Shaping a nanobody interface against ComFB

The chosen site on the late competence development protein ComFB, from Chromatiaceae, posed a problem of mixed chemistry. Its helices and neighboring loops placed aromatic and small aliphatic side chains among polar, acidic and basic ones, so a binder had to cover nonpolar surface while providing for the charged groups around it. The structures and binding effects described here all came from computation, and none was measured.

Target sequence, possibly one domain of the protein: MLSSIGNYFERLVMERIHGVLGENGSEFDTTYIEDLACVALNYLPPRYVRHAVDLASHLSDSDHRNMREEVSDAVNFAIATTQRRQGARDENLE

Starting nanobody: QVQLVESGGGLVQAGGSLRLSCAASGSLSNVNAAGWYRQAPGKQRELVAAISRLGRIAYADSVKGRFTLSRDNAKNTVYLQMNSLKPEDTAVYYCNVIDYTEYWGQGTQVTVSS

Co-folded model of the target and the binder:
């Protein structure tokens, strides 16, 4: 296991997923949220780092905008293409 | 506030074709994803097809080769061309757009008679 390396997009993807789903995000099955993150991370180009804070400090304003657009595209695709699952109560008519 | 208006549904004989349209009103970002879901009576709403802003498309296995998804970004409109229709395609078809939040249309009925 590579404990000192992470994909830079992981936090951005999770933040964006919760942004799209809003307050109702807590009503979704945990495995659904994880499936969304997997689809989005597999959509994105690999961006593994040891020091996410150091990378962030070297990004230009246009780099930040481009990364946010990449993340939004990936997350929107993931939500659009993944079967919706609520928590372990009822199947909803959506 | 974004509203989605579906059109193009109806009754058609098996083997026929229909083209669904979904026009969005209001402001959408340049990275919105759009697509179609369907729901038959007593079944869960299921993916039919969806397209990302950058053109990646996913189709349900049951419609691959028969349905074609396309979009016109200038008109904020998404199209589903449905060919070789089968009775099993009978459902209410819903337009779906994912942007800052998600949006759904009211649904359009597609009925395929044998």
């Amino acid at each position: 296991m590579l404990s000192s390396i992470g994909n830079y997009f992981e936090r951005l993807v999770m933040e964006r997923i919760h942004g799209v789903l809003g307050e109702n995000g807590s009503e979704f099955d945990t495995t659904y949220i994880e499936d969304l993150a997997c689809v989005a991370l597999n959509y994105l180009p690999p961006r593994y780092v040891r020091h996410a804070v150091d990378l962030a400090s070297h990004l230009s304003d246009s780099d930040h905008r481009n990364m946010r657009e990449e993340v939004s595209d990936a997350v929107n695709f993931a939500i659009a293409t993944t079967q919706r699952r609520q928590g372990a109560r009822d199947e909803n008519l959506e | 506030q974004v509203q989605l208006v579906e059109s193009g549904g109806g009754l058609v004989q098996a083997g026929g074709s229909l083209r669904l349209s979904c026009a969005a009103s209001g402001s959408l970002s340049n990275v919105n994803a759009a697509g179609w879901y369907r729901q038959a009576p007593g079944k869960q709403r299921e993916l039919v097809a969806a397209i990302s802003r950058l053109g990646r498309i996913a189709y349900a296995d049951s419609v691959k080769g028969r349905f074609t998804l396309s979009r016109d970004n200038a008109k904020n409109t998404v199209y589903l061309q449905m060919n070789s229709l089968k009775p099993e395609d009978t459902a209410v078809y819903y337009c779906n757009v994912i942007d800052y939040t998600e949006y759904w249309g009211q649904g359009t009925q597609v009925t395929v008679s044998s």

Residues were numbered sequentially along each chain, with no antibody numbering scheme. In the starting model, the binder's CDR1 lay against target Glu69, Ser72, Asp73 and Asn76, and its CDR2 covered target Tyr43 and Phe77. CDR3 reached between target Arg16 and Arg84, passing over Ile79 and Ala80.

Round 1. S52Y/N96G/I98L was predicted to weaken binding greatly relative to the starting design. Binder Ser52 in CDR2 had hydrogen-bonded to target Tyr43 and rested against Phe77. In CDR3, Asn96 had hydrogen-bonded to target Arg84, while Ile98 had covered Asn76, Ile79 and Ala80. The variant could not be placed reliably, and the loss could not be assigned among three simultaneous changes.

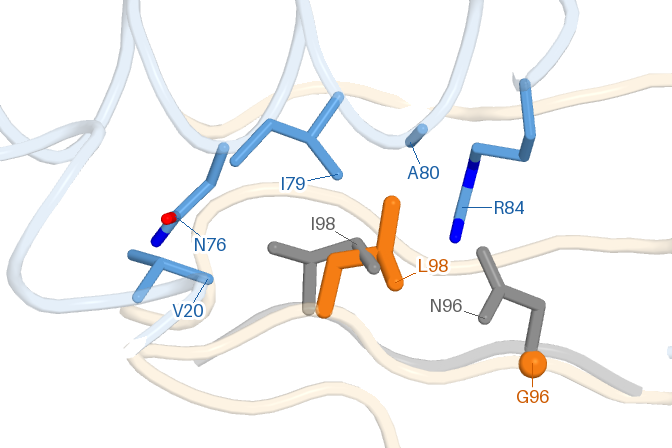
I98L and N96G laid onto the earlier pose near target Asn76, Ile79, Ala80 and Arg84, with old side chains in gray, new ones in orange and target residues in blue. Only one of the repeated predictions is pictured each time, with dashes for its possible hydrogen bonds; the text counts only contacts that most of the models share.

Round 2. S52A/R53Y/Y100L was expected to be a much weaker binder than the starting design. Alanine removed the hydroxyl that binder Ser52 had offered target Tyr43. Binder Arg53 had only grazed target Asp73, and Tyr100 had bonded to target Arg16 through its backbone. With no dependable model of the new complex, the missing hydroxyl was a plausible but unproven cause.

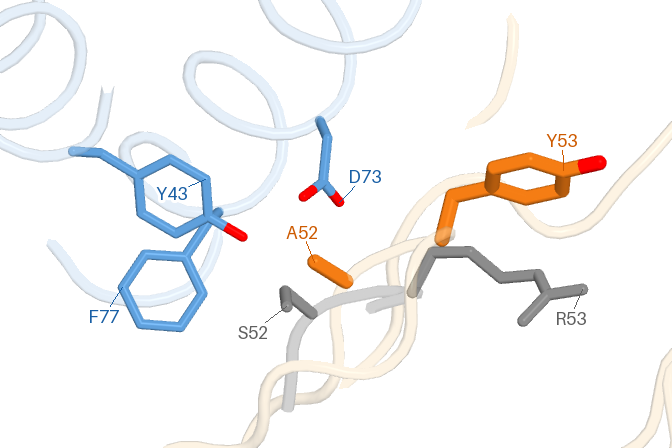
S52A and R53Y beside target Tyr43, Asp73 and Phe77.

Round 3. With S52Y alone, computed binding went down sharply. Tyrosine retained a hydroxyl but carried it at the far end of a large ring, and no reliable binding geometry emerged. The space beside target Tyr43 and Phe77 probably could not accommodate it. This change would have been enough to account for the loss in round 1.

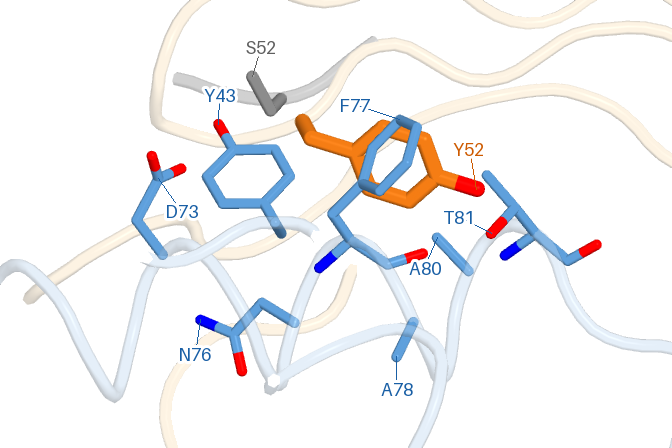
S52Y laid onto the earlier pose among target Tyr43, Asp73, Asn76 and Phe77.

Round 4. R56F, in CDR2, was computed to be roughly neutral and was not kept. Binder Arg56 had lain against target Tyr43 and Phe77, whereas phenylalanine contacted only Phe77. The positive charge therefore seemed dispensable, with an aromatic ring serving about as well as the long arginine chain.

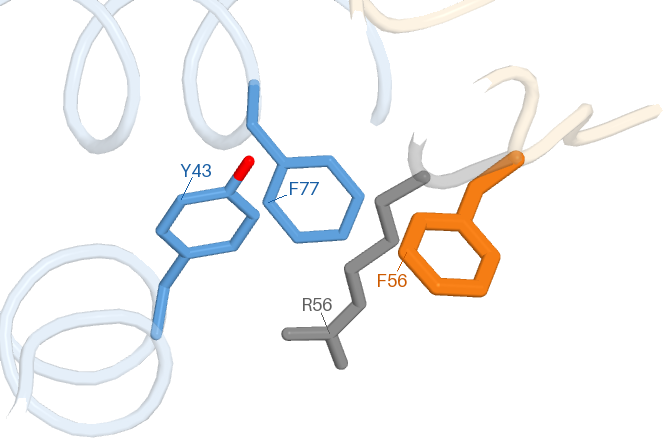
R56F next to target Tyr43 and Phe77.

Round 5. D99T was computed to be strongly unfavorable. Binder Asp99 in CDR3 had accepted a hydrogen bond from target Arg16 through the backbone, and the variant yielded no trustworthy pose. That contact alone did not explain the result, since threonine has the same backbone groups. Aspartate may have supported the loop's shape or supplied useful negative charge near the arginine.

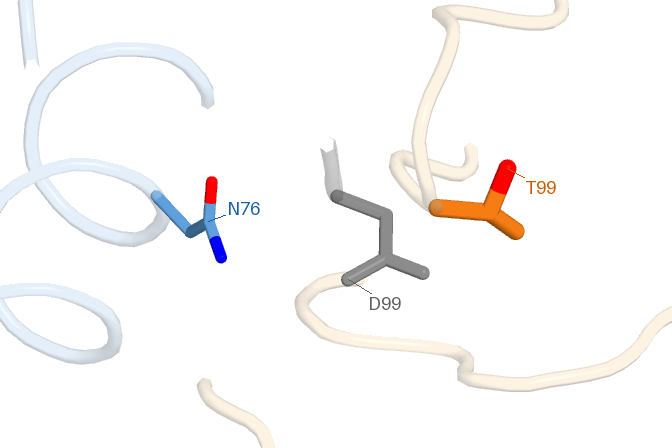
D99T with target Asn76.

Round 6. R56V left computed binding essentially unchanged, so the starting design remained the best design so far. Valine preserved the contacts with target Tyr43 and Phe77, and binder Trp104 came to rest against target Arg84. Together with round 4, this suggested that position 56 accepted side chains of quite different size and character.

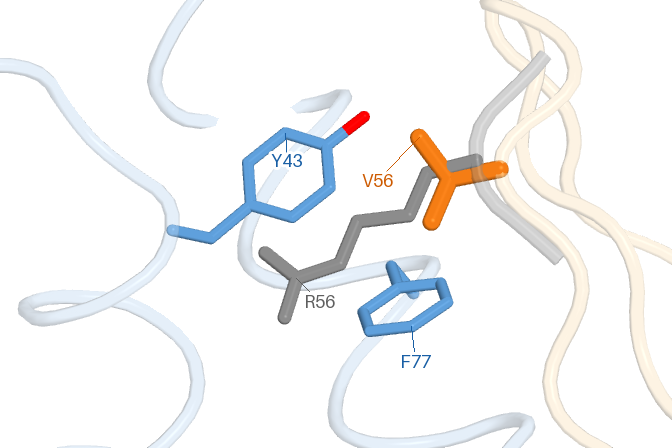
R56V next to target Tyr43 and Phe77.

Round 7. A large loss of binding was predicted for E102M. Binder Glu102 in CDR3 had formed a salt bridge with target Arg84, and the methionine variant had no well-defined position on the target. Methionine offers similar reach without the charge, which suggested that the ion pair helped to secure this end of the loop.

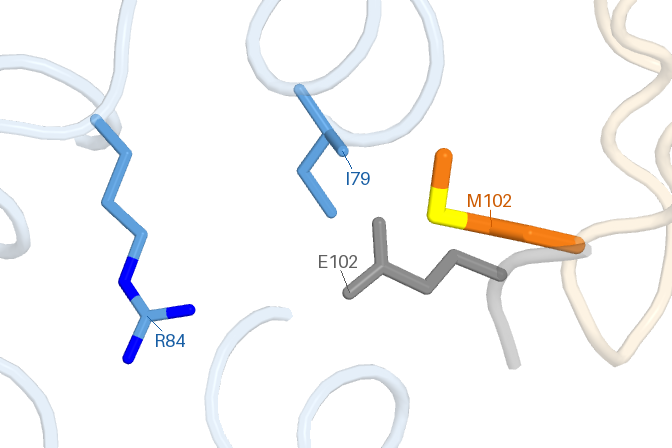
E102M near target Ile79 and Arg84.

Round 8. V31A/L54N/N96S was expected to be a weaker binder, and it was discarded. Binder Val31 in CDR1 had contacted target Glu69, Ser72 and Asp73, with a backbone hydrogen bond to Asn76. Binder Leu54 had leaned on target Asp73, and Asn96 had bonded to Arg84. The changes reduced nonpolar surface at two positions and shortened the polar side chain at the third, but the uncertain pose left their separate effects unresolved.

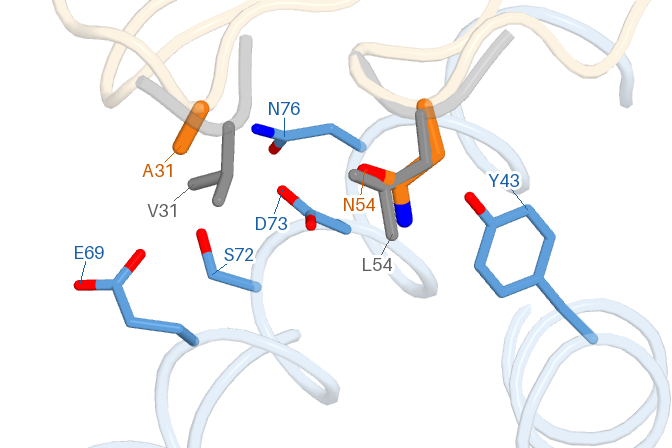
V31A and L54N near target Glu69, Ser72, Asp73 and Asn76.

Round 9. S52D was predicted to weaken binding severely. Aspartate replaced the small neutral partner of target Tyr43 with a carboxylate, and the complex could no longer be modelled with confidence. Burying a charge against target Phe77, close to the acidic Asp73, was probably costly. Position 52 had now tolerated neither a large ring nor an acid.

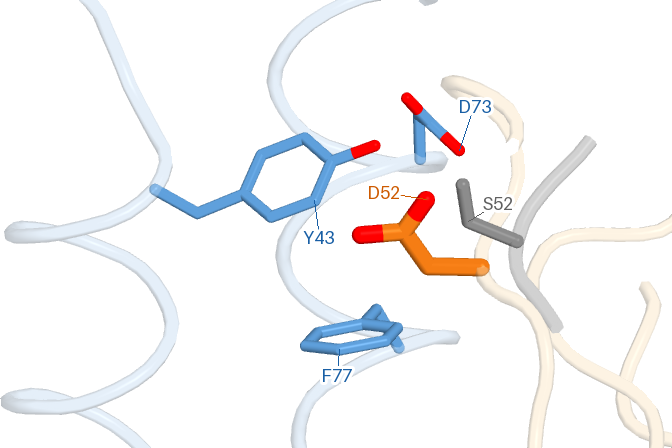
S52D laid onto the earlier pose beside target Tyr43, Asp73 and Phe77.

Round 10. I98L on its own was computed to be highly unfavorable. Binder Ile98 had fitted against target Asn76, Ile79 and Ala80 while making a backbone hydrogen bond to Asn76, and its replacement gave no credible arrangement. Leucine has the same composition but branches one carbon farther from the backbone. The site thus appeared sensitive to shape, and round 1 had evidently contained a second damaging change.

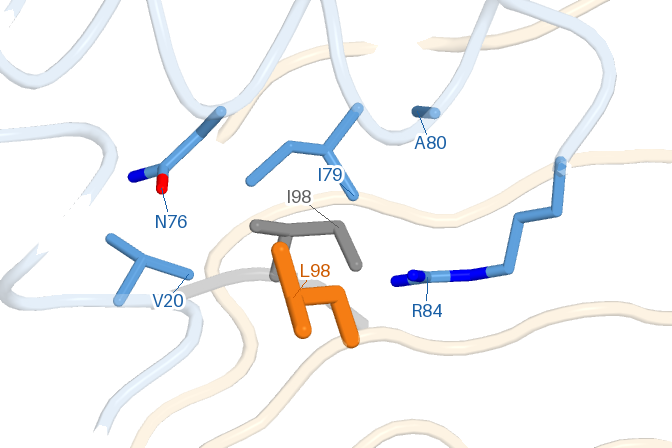
I98L among target Val20, Asn76, Ile79, Ala80 and Arg84.

Round 11. Y100E was predicted to strengthen binding, and the variant became the best design so far. Binder Tyr100 had made a backbone hydrogen bond to target Arg16, whereas glutamate only brushed Arg16, Gly19 and Val20. These faint contacts did not account for the gain. A second acid beside binder Asp99 may have complemented the arginine's charge, although this model showed no salt bridge between them.

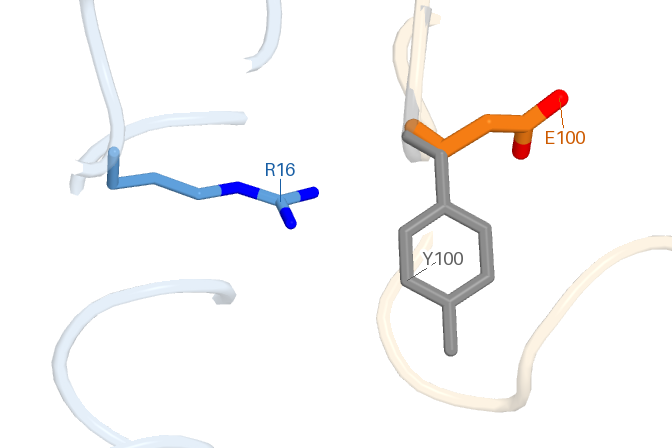
Y100E near target Arg16.

Round 12. Computed binding went up with I98V, which was carried forward alongside Y100E. Valine kept the packing against target Asn76, Ile79 and Ala80, though the backbone hydrogen bond to Asn76 was no longer seen. Like isoleucine, and unlike leucine, valine branches at the beta carbon. The three residues together suggested a tight space that suited early branching and was more comfortably filled with one carbon fewer.

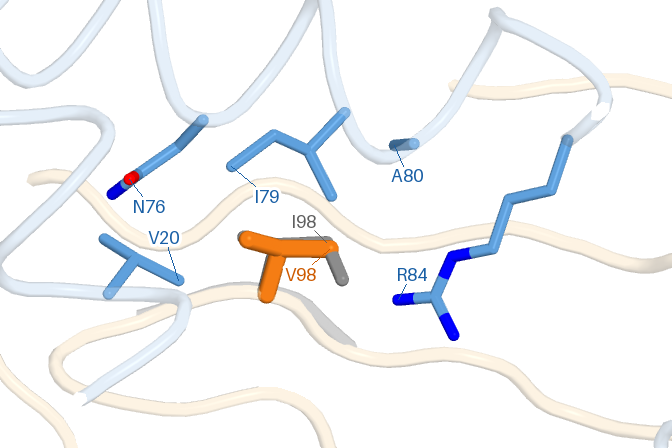
I98V among target Val20, Asn76, Ile79, Ala80 and Arg84.

Round 13. L54F made no appreciable difference to predicted binding and was not adopted. In the best design so far, binder Leu54 had both rested on target Asp73 and bonded to it through the backbone. Phenylalanine kept only the packing, while binder Ser52 gained a hydrogen bond and close contact with target Tyr43. A larger ring apparently had little to gain over this acidic surface.

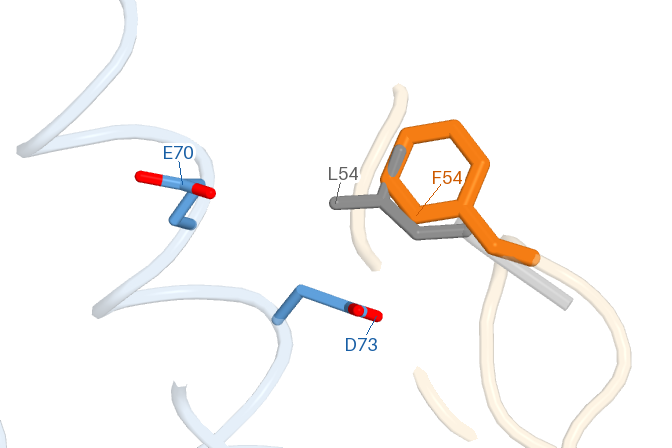
L54F near target Glu70 and Asp73.

Round 14. R53G/R56F/T101K was expected to be a stronger binder and took over as the best design so far. Binder Gly53 preserved the backbone hydrogen bond to target Asp73, which needed no side chain. Arg56 had by then acquired a salt bridge with target Asp73, a bond to the Tyr43 backbone and contact with Ala74. Phe56 gave these up but still lay against target Tyr43 and Phe77, and binder Ser52 gained its hydrogen bond to Tyr43. Binder Lys101, like the threonine before it, scarcely reached target Val20. Glycine may have let CDR2 settle more easily, but no single change could be credited, and R56F alone had been neutral in the starting design.

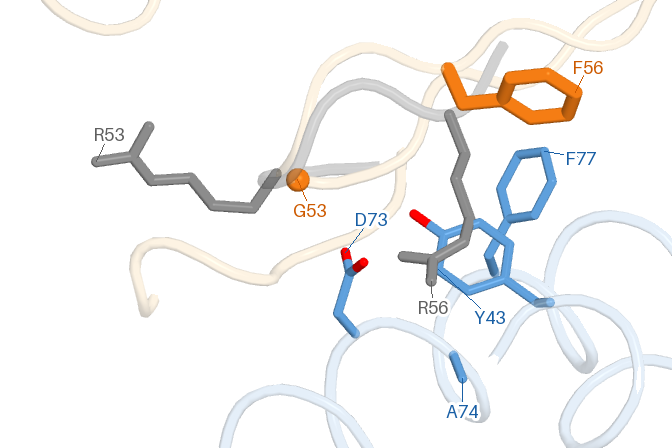
R53G and R56F beside target Tyr43, Asp73, Ala74 and Phe77.

Round 15. A58F drove computed binding far below that of the best design so far. Binder Ala58 in CDR2 had made only marginal contact with target Phe77 and Thr81, and the phenylalanine variant lacked a reliable pose. Light contact evidently did not guarantee spare room, and the ring probably crowded the target helix.

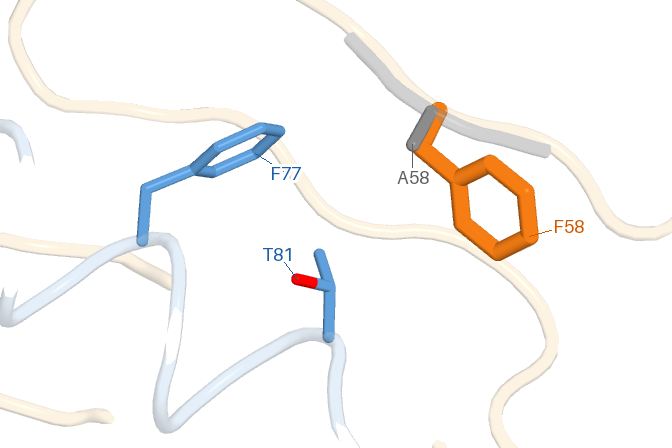
A58F laid onto the earlier pose near target Phe77 and Thr81.

Round 16. S52A was predicted to weaken binding substantially. Alanine still touched target Tyr43 and Phe77 but could not hydrogen-bond to the tyrosine. Binder Ala50 gained contact with target Ala80, while Val31 lost its contacts with Glu69 and Ser72. Since even this small replacement fared poorly, serine's advantage seemed to combine small size with a well-placed neutral hydroxyl.

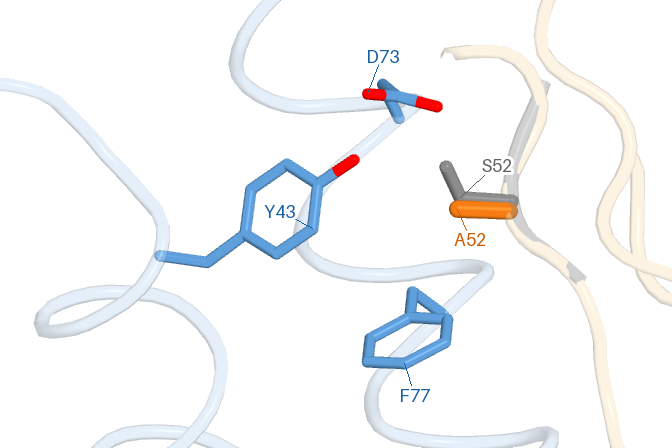
S52A beside target Tyr43, Asp73 and Phe77.

Round 17. F56L/V98L/E102T was computed to be very unfavorable. Binder Leu56 maintained contact with target Tyr43 and Phe77, but Leu98 lost Ala80, and Thr102 found no lasting partner in place of the Arg84 salt bridge. The nanobody shifted, pulling Val31 away from target Glu69, Ser72 and Asp73. New hydrogen bonds from binder Ser52 and the Leu54 backbone to target Asp73, and contact between binder Asn32 and target Asn76, did not compensate. Rounds 7 and 10 made the two CDR3 changes the likelier causes.

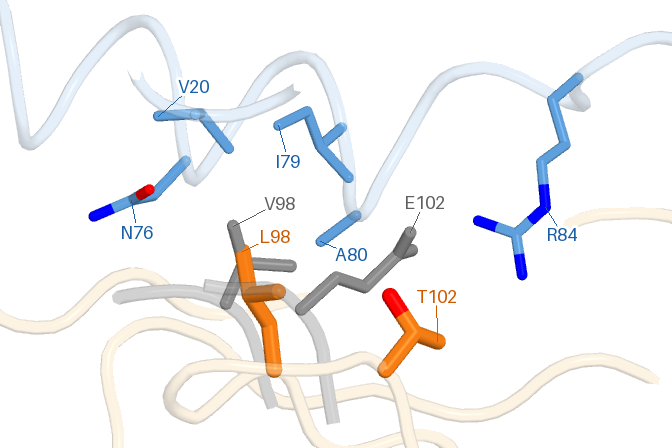
V98L and E102T near target Asn76, Ile79, Ala80 and Arg84.

Round 18. V31Y/I51D/F56W was expected to be a far weaker binder. It put a large ring where binder Val31 met target Glu69, Ser72 and Asp73, a charge where Ile51 had skimmed Phe77, and a bulkier aromatic against Tyr43 and Phe77. No convincing complex was obtained. Crowding or a disturbed CDR2 fold could have been responsible, but the changes were not tested separately.

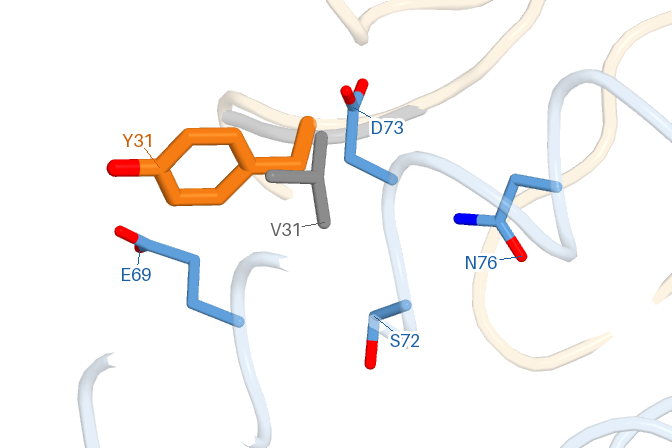
V31Y laid onto the earlier pose near target Glu69, Ser72, Asp73 and Asn76.

The best design overall was that of round 14, carrying R53G/R56F/I98V/Y100E/T101K. It was predicted to bind far more strongly than the starting nanobody, and its interface was modelled with confidence. In that model, binder Glu100 formed a salt bridge with target Arg16.

Final nanobody: QVQLVESGGGLVQAGGSLRLSCAASGSLSNVNAAGWYRQAPGKQRELVAAISGLGFIAYADSVKGRFTLSRDNAKNTVYLQMNSLKPEDTAVYYCNVVDEKEYWGQGTQVTVSS

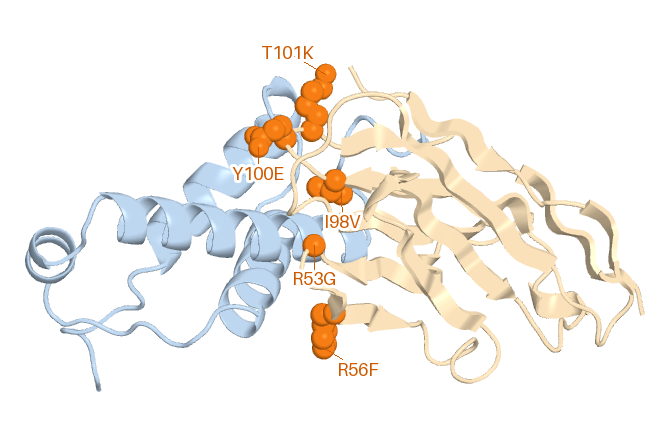
The whole final complex, with the target in pale blue, the binder in pale orange and side chains that differ from the start as orange spheres.

Taken together, the predictions favored a binder that met the target's central helix with compact side chains and its flanking arginines with acids. Binder position 52 needed serine's small hydroxyl at target Tyr43, and position 98 needed a beta-branched residue, preferably valine, over Asn76, Ile79 and Ala80. Asp99 and Glu100 suited the neighborhood of target Arg16, while Glu102 paired with Arg84. Binder Val31 and the framework residues Tyr37, Arg45, Leu47 and Tyr94 added contacts, though none was varied alone, and positions 54 and 56 allowed some choice of nonpolar side chain. The predictions argued against large rings at 52 or 58, a charge or a missing hydroxyl at 52, leucine at 98, and removal of the acid at 99 or 102.